# Editing a nanobody against a halobacterial output domain-containing protein

The target is a halobacterial output domain-containing protein from bacteria.

Target sequence: MEPKFEKDVKYRLTREVDACVVDGQNCVLQNDIDLNAETVLTFVEANEDGFVFSNEEGTNYRLHADDIDAVEEA

Starting nanobody, numbered sequentially rather than by an antibody scheme: QVQLQESGGGLVQPGGSLRLSCAASGSDSSAFLMGWYRQTPGNQRELVATITSSGRTRYADSLKGRFTISRENAENTVYLQMNSLKPEDTAIYYCKYIFVDSDHTVFDYWGQGTQVTVSS

Folding the sequences together gives this model.
Amino acid sequence: MEPKFEKDVKYRLTREVDACVVDGQNCVLQNDIDLNAETVLTFVEANEDGFVFSNEEGTNYRLHADDIDAVEEA
Amino acid sequence: QVQLQESGGGLVQPGGSLRLSCAASGSDSSAFLMGWYRQTPGNQRELVATITSSGRTRYADSLKGRFTISRENAENTVYLQMNSLKPEDTAIYYCKYIFVDSDHTVFDYWGQGTQVTVSS
Repeated sequence: MEPKFEKDVKYRLTREVDACVVDGQNCVLQNDIDLNAETVLTFVEANEDGFVFSNEEGTNYRLHADDIDAVEEA
Repeated sequence: QVQLQESGGGLVQPGGSLRLSCAASGSDSSAFLMGWYRQTPGNQRELVATITSSGRTRYADSLKGRFTISRENAENTVYLQMNSLKPEDTAIYYCKYIFVDSDHTVFDYWGQGTQVTVSS
């Protein structure tokens, strides 16, 4: 059994996905952010609204749960 | 070890209906997300519908209105009601479950697929 996402592991987007920017409390700071294919992000957590990833600047992006297959290990 | 079993596929005439089922065994917890995908030869699997543990649904735009996803949490089972079937709906339909453990590790599992054929 191999995990799909592990905390603090880097992943790469295989296609453009729609996301929102969230704070540490999962509150939306900005909607409708398009993340380009090949963007590299670090997995933070899964929550009831989706999957949270961070970039190198510390920005948290929440992706929709059904975009799980648009993400692969970098 | 989680195992998924699909059922309900088969041959149906255009305009007909089918109800697909997928049950998960070997898990102590409810799935974080359940979904249906489909695949035709030579193509990548495409999303059909997903449903979260809270009941939030999402459908591929081209299929909206004809298919309905639902879940039964007590039995870790997902359903796809397919109405007004068209020949272009012919595909292998796969269920997919997503589980999340207490360490935020995400696992996904695929079913083996069930054939749906829409032909007169």

Every structure and every change in binding described here is a computed prediction, not a measurement.

1. Is the nanobody edit V106Q+D108R good or bad for predicted binding? Very bad. In the parent, the best design so far, V106 of CDR3 forms backbone hydrogen bonds with target K4 and F5 and nestles against target F43 and F51, while binder D108 rests on target K4. The variant cannot be placed reliably. A polar glutamine probably suits that aromatic patch poorly, but either edit could be responsible.

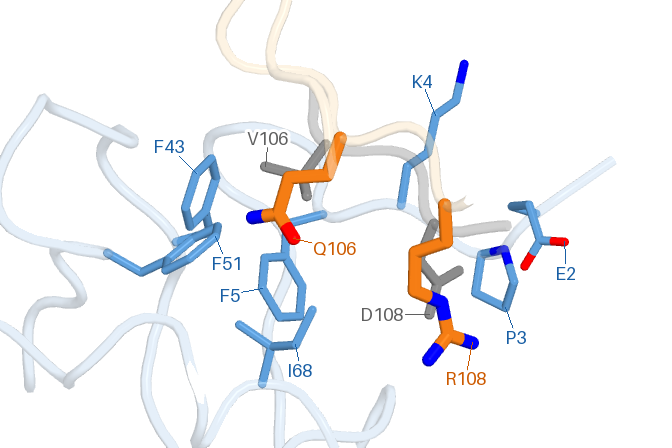
V106Q+D108R is shown with old side chains in gray, new ones in orange and target residues, including K4, F5, F43 and F51, in blue. The close-ups each come from a single predicted structure, whose polar contacts are dashed; some don't hold up in repeat predictions, and the text doesn't count them.

2. How does S54N+F107Y+D108E affect the computed favourability of binding? It goes up, and this design becomes the parent. Binder position 54, previously without a steady contact, now grazes target E48. Y107 keeps target M1 and P3 but loses E2, and E108 stays against target K4, near D69. Binder F32 gains target G50 and A65, and framework Y37 meets target D69. This trial cannot divide the credit among the edits.

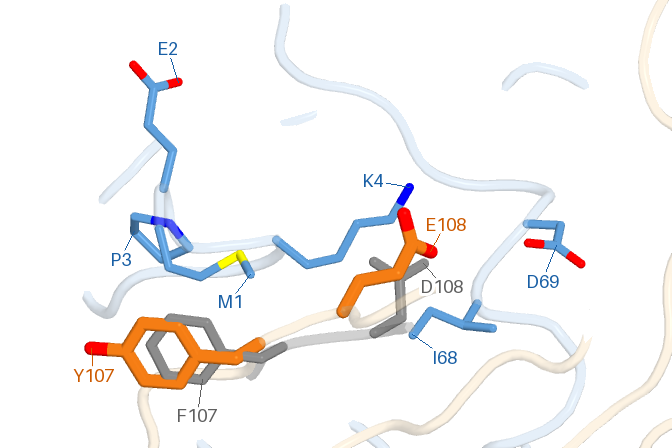
F107Y+D108E is shown with target M1, E2, P3, K4, I68 and D69.

3. What is the predicted effect of V106I on binding? Strongly negative. Valine fits against target F5, F43 and F51, whereas the isoleucine variant has no dependable bound arrangement. Since the edit adds only one carbon and stays hydrophobic, the likely problem is a lack of room.

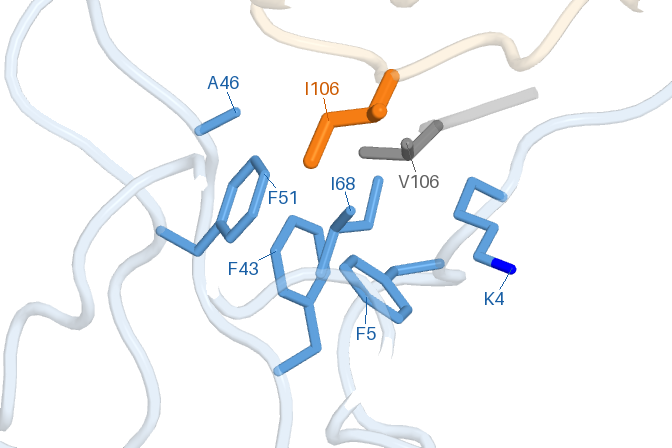
V106I is shown among target K4, F5, F43, A46, F51 and I68.

4. If we make F32Y+T52H+N54W, do we lose predicted affinity? No, it stays about the same, and the parent is retained. In CDR1, Y32 hydrogen-bonds to the backbone of target N47 and G50, which phenylalanine simply lay against. In CDR2, H52 remains peripheral, while W54 turns a light touch on target E48 into a hydrogen bond. Binder R58 loses its salt bridge to target D67, so gains and losses may cancel.

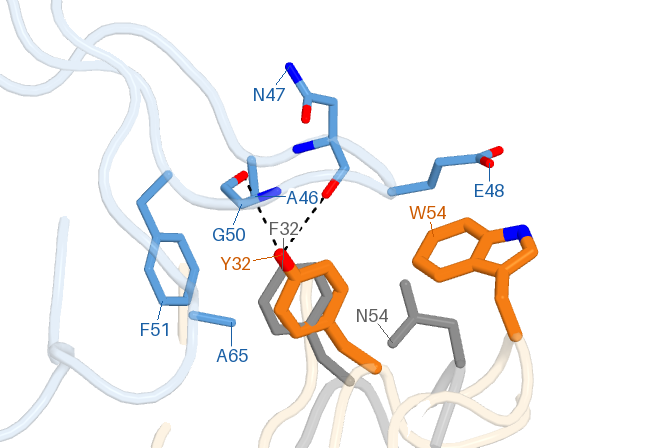
F32Y+N54W is shown beside target N47, E48, G50 and F51.

5. Is F32M+L33M+Y107F good or bad for modelled binding? Very bad. M32 loses target A46 and N47, M33 keeps target A65 and D66, and F107 trades target M1 and P3 for E2. The nanobody shifts, and its Y37 loses a hydrogen bond to target D69. Flexible methionines may position CDR1 less firmly, though no edit is tested alone.

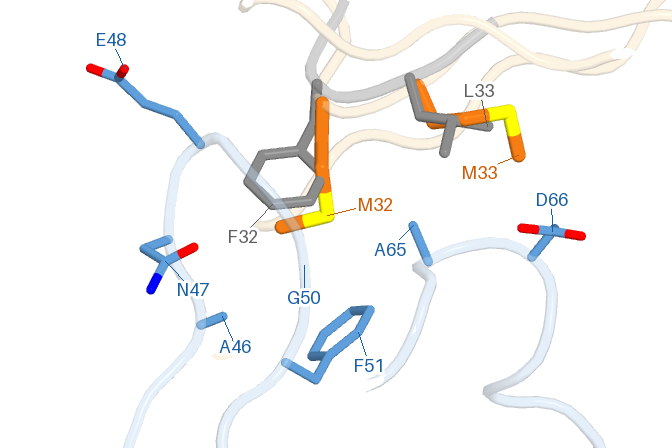
F32M+L33M is shown near target G50, F51, A65 and D66, with the old binder overlaid on the new pose.

6. What does T105I+E108R do to the predicted favourability of binding? It goes down sharply. In the parent, T105 lies against target P3 and E108 against target K4, but the variant's placement is too uncertain to assign contacts. Arginine might complement target D69, yet it could also repel K4. The edit at 105 may share the blame.

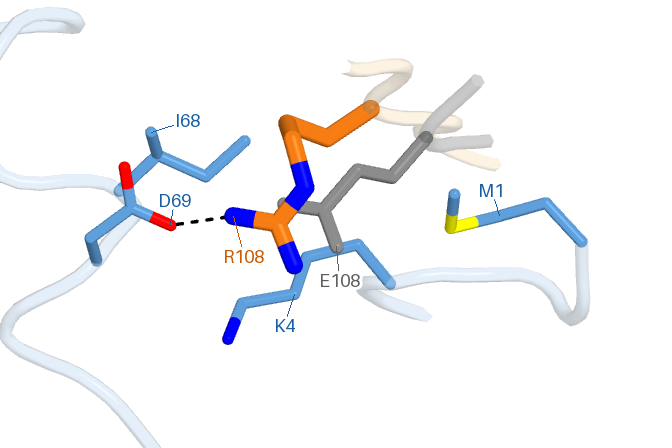
E108R is shown with target M1, K4, I68 and D69.

7. What effect is T105W expected to have on binding? A strongly negative one. Tryptophan keeps threonine's contact with target P3 and adds E6, but binder H104 leaves target E45 and binder F32 leaves target A46. The large ring may disturb the seating of CDR3, costing more than its added contact provides.

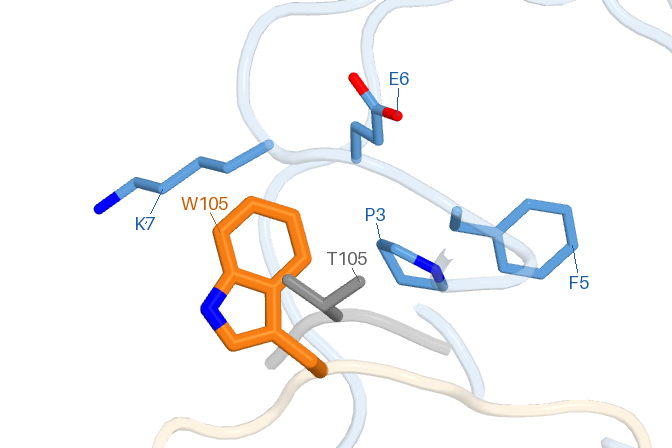
T105W is shown beside target P3, F5, E6 and K7.

8. Do we lose predicted affinity with E108D? Yes, it falls. Both acids touch target K4 and sit near target D69, but with aspartate, binder Y37 loses its hydrogen bond to D69 and binder F32 loses target G50 and A65. This reversal isolates one edit from trial 2 and suggests that glutamate's extra length helps the wider interface settle.

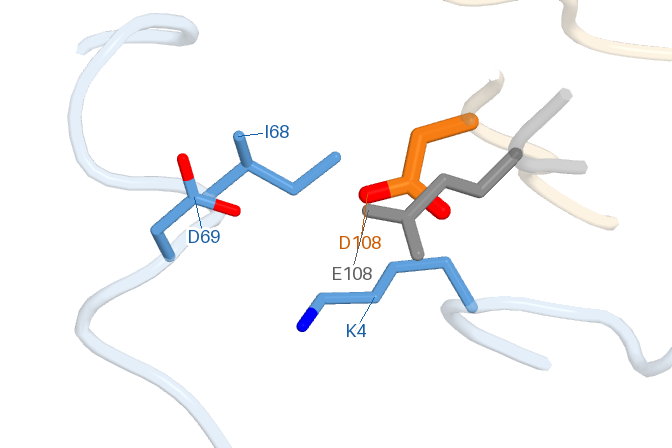
E108D is shown with target K4, I68 and D69.

9. Is L33I good or bad for computed binding? Bad. Leucine in CDR1 covers target A65 and D66, whereas isoleucine exchanges D66 for target F51. Neighbouring binder F32 also loses target G50 and A65. Leucine and isoleucine are the same size, so the position of the branch probably matters.

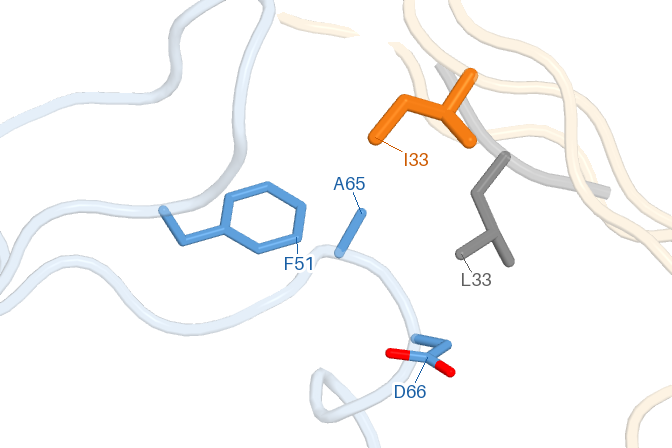
L33I is shown beside target F51, A65 and D66.

10. How is the modelled favourability of binding affected by F32L+R58K? It goes up, and both edits are carried forward. L32 only skims the surface around target A46, N47, F51 and A65 that phenylalanine pressed against. K58 preserves arginine's hydrogen bond to the target D66 backbone and its salt bridge with target D67. Binder T52 settles onto D66, and binder S53 bonds to the target E48 backbone. Smaller side chains may let CDR2 sit closer, although neither edit can be credited alone.

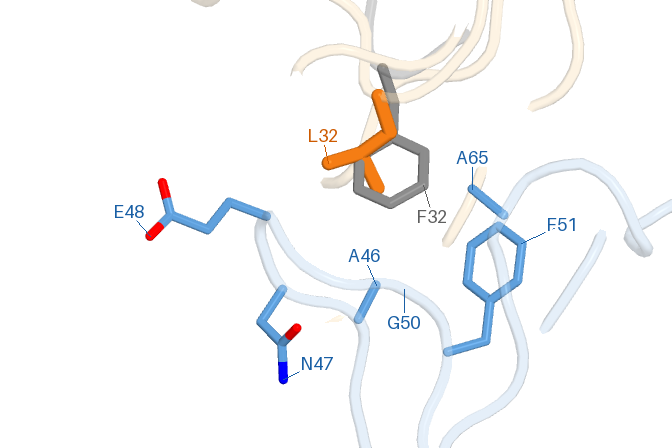
F32L is shown among target A46, N47, E48, G50, F51 and A65.

11. What is the predicted effect of V106I on binding in this new parent? Strongly negative. Isoleucine keeps valine's neighbours and also presses on target K4 and A46, but the backbone hydrogen bond to target F5 disappears. The added bulk appears to pry the paired backbones apart, so touching more residues need not mean a better fit.

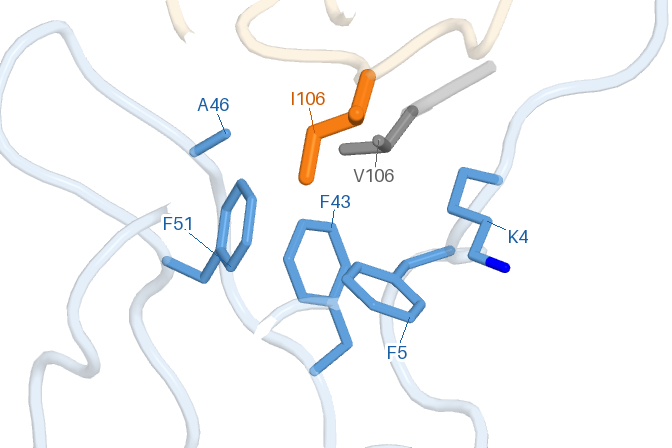
V106I is shown with target K4, F5, F43, A46 and F51.

12. If we now make E108D, do we lose computed affinity? Yes, a great deal. Glutamate rests firmly against target K4, while aspartate only brushes target M1 and K4. Binder Y37 also loses its close packing with target D69. As in trial 8, the same charge on a shorter side chain seems insufficient.

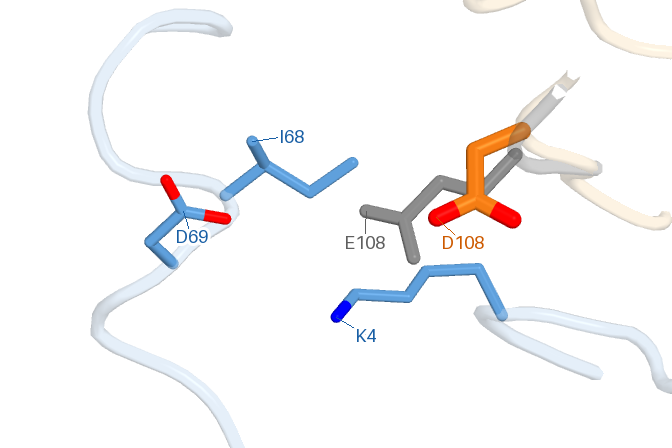
E108D is shown beside target K4, I68 and D69.

13. Is V106I+Y107N+E108D good or bad for predicted binding? Very bad. I106 loses the backbone bonds to target K4 and F5, and N107 retains only M1 of the target M1–P3 stretch that tyrosine covered. D108 gains a salt bridge with target K4, but binder Y37 and K96 let go of target D69. Two of these edits already do harm alone, so the share due to Y107N is unknown.

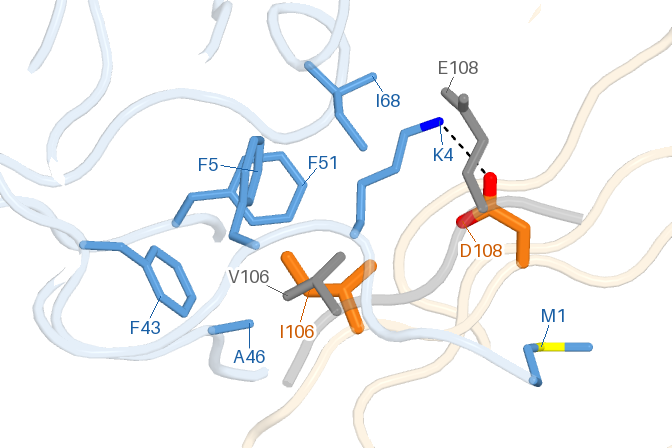
V106I+E108D is shown with target M1, K4, F5, F43 and F51.

14. How does T52Y change the expected favourability of binding? It goes down steeply. Threonine in CDR2 sits against target D66, whereas tyrosine contacts target E48 instead. Binder S53 and N54 gain hydrogen bonds to E48, but binder L33 loses target D66 and binder Y37 loses target D69. The ring may draw the nanobody toward E48 at the expense of more valuable contacts.

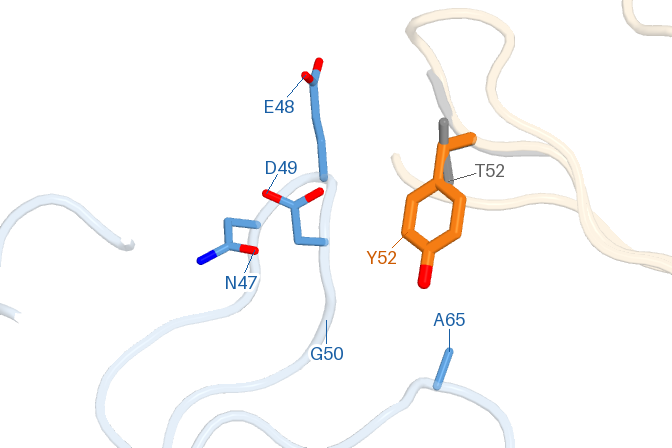
T52Y is shown near target N47, E48, D49 and A65, with the old binder overlaid on the new pose.

15. What is the modelled effect of H104N+V106W on binding? Strongly negative. Like histidine, N104 engages target E45 and A46, and it adds a hydrogen bond to E45. W106 reaches target I68 but gives up target F43 and the backbone bonds to K4 and F5. Binder Y37 and K96 also lose target D69. Tryptophan is probably too large for valine's place, though its effect is not isolated.

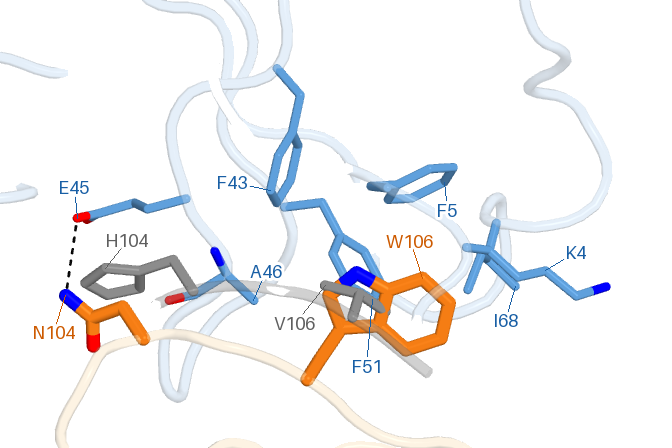
H104N+V106W is shown among target K4, F5, F43, E45, A46 and F51.

16. Does H104A+V106Y cost us predicted affinity? Yes, it falls a long way. A104 still touches target E45 and bonds to the target A46 backbone. Y106, like tryptophan, loses target F43 and the backbone pairing with K4 and F5, and binder Y37 and K96 again part from target D69. The repeated pattern points toward the large ring, without clearing H104A.

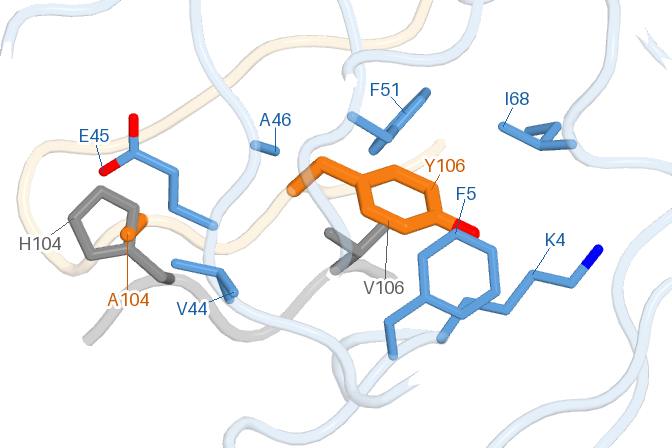
H104A+V106Y is shown with target K4, F5, E45, A46, F51 and I68.

17. Is H104G+V106L good or bad for computed binding? Very bad. G104 bonds to target A46 through its backbone but lacks histidine's contact with target E45. L106 keeps the backbone bond to target K4, while losing the one to F5 and the contact with target F43. Leucine may also be oversized here, and glycine may loosen the loop.

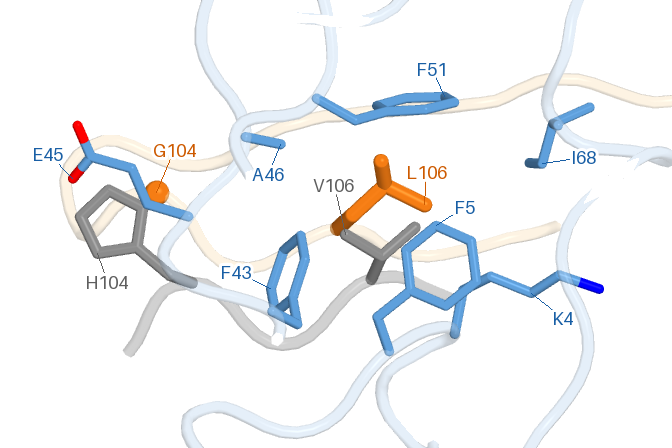
H104G+V106L is shown beside target K4, F5, F43, E45, A46 and F51.

18. What happens to the predicted favourability of binding with T52R+R56Y? It goes down. In the parent, T52 touches target D66, while R56 lies along target H64 and forms a salt bridge with D66. R52 takes over those interactions, and Y56 finds no lasting partner. Binder S53, K58 and V106 each lose a hydrogen bond to the target backbone, suggesting that moving the positive charge preserves the salt bridge but disturbs the fit.

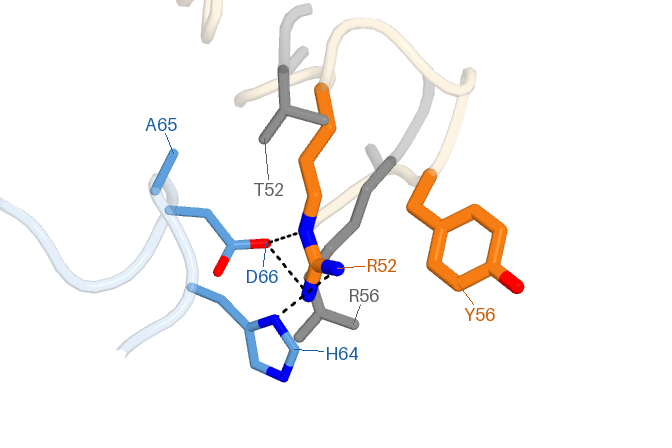
T52R+R56Y is shown with target H64, A65 and D66.

19. What is the computed effect of I98V on binding? Positive, and the edit is kept. Both side chains at this CDR3 position touch target I68, and the only new contact is between binder E108 and I68. Removing a carbon may let the loop settle closer, though so small a change in contacts does not fully explain the gain.

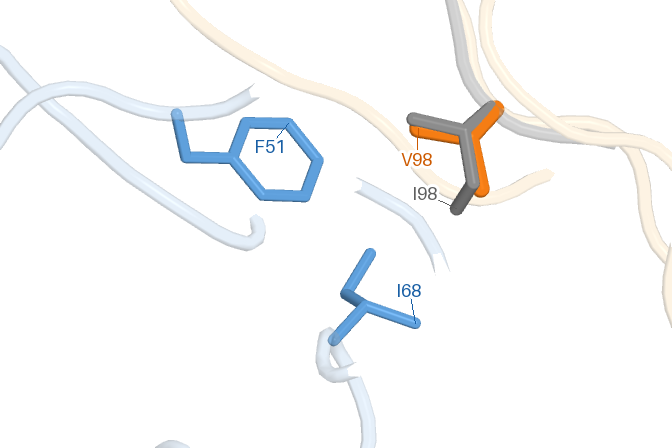
I98V is shown beside target F51 and I68.

The best design comes from trial 19. It carries F32L+S54N+R58K+I98V+F107Y+D108E and is predicted to bind far better than the starting nanobody.

Final sequence: QVQLQESGGGLVQPGGSLRLSCAASGSDSSALLMGWYRQTPGNQRELVATITSNGRTKYADSLKGRFTISRENAENTVYLQMNSLKPEDTAIYYCKYVFVDSDHTVYEYWGQGTQVTVSS

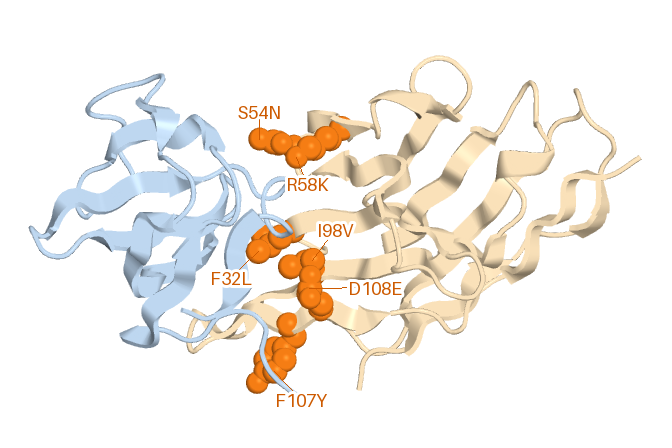
The whole final complex is shown with the target in pale blue, the binder in pale orange and the side chains that differ from the start as orange spheres.

The predictions favour a binder whose CDR3 pairs its backbone with target K4 and F5 and places a small hydrophobic side chain, V106, against target F5, F43 and F51. Around it, the preferred residues are a compact T105 on target P3, the longer acid E108 on target K4, and valine rather than isoleucine at 98 against target I68. Binder H104 contacts target E45 and A46, and aromatic Y107 covers target M1 to P3, although neither position is tested alone.

Along the target's acidic loop, the favoured designs offer positive charges and hydrogen bond donors: binder R56 meets target D66, binder K58 meets target D67, and binder K96 and Y37 hold target D69. They also keep leucine at 33 and a small threonine at 52 against target D66. Leucine can replace phenylalanine at binder position 32, at least together with R58K.

The predictions argue against enlarging binder V106, placing tryptophan at 105 or tyrosine at 52, swapping L33 for isoleucine, and shortening E108. Arginine at 108 also fares badly, though it appears only alongside other edits. New contacts are unlikely to pay when they cost the backbone pairing with target K4 and F5 or the hold on target D69.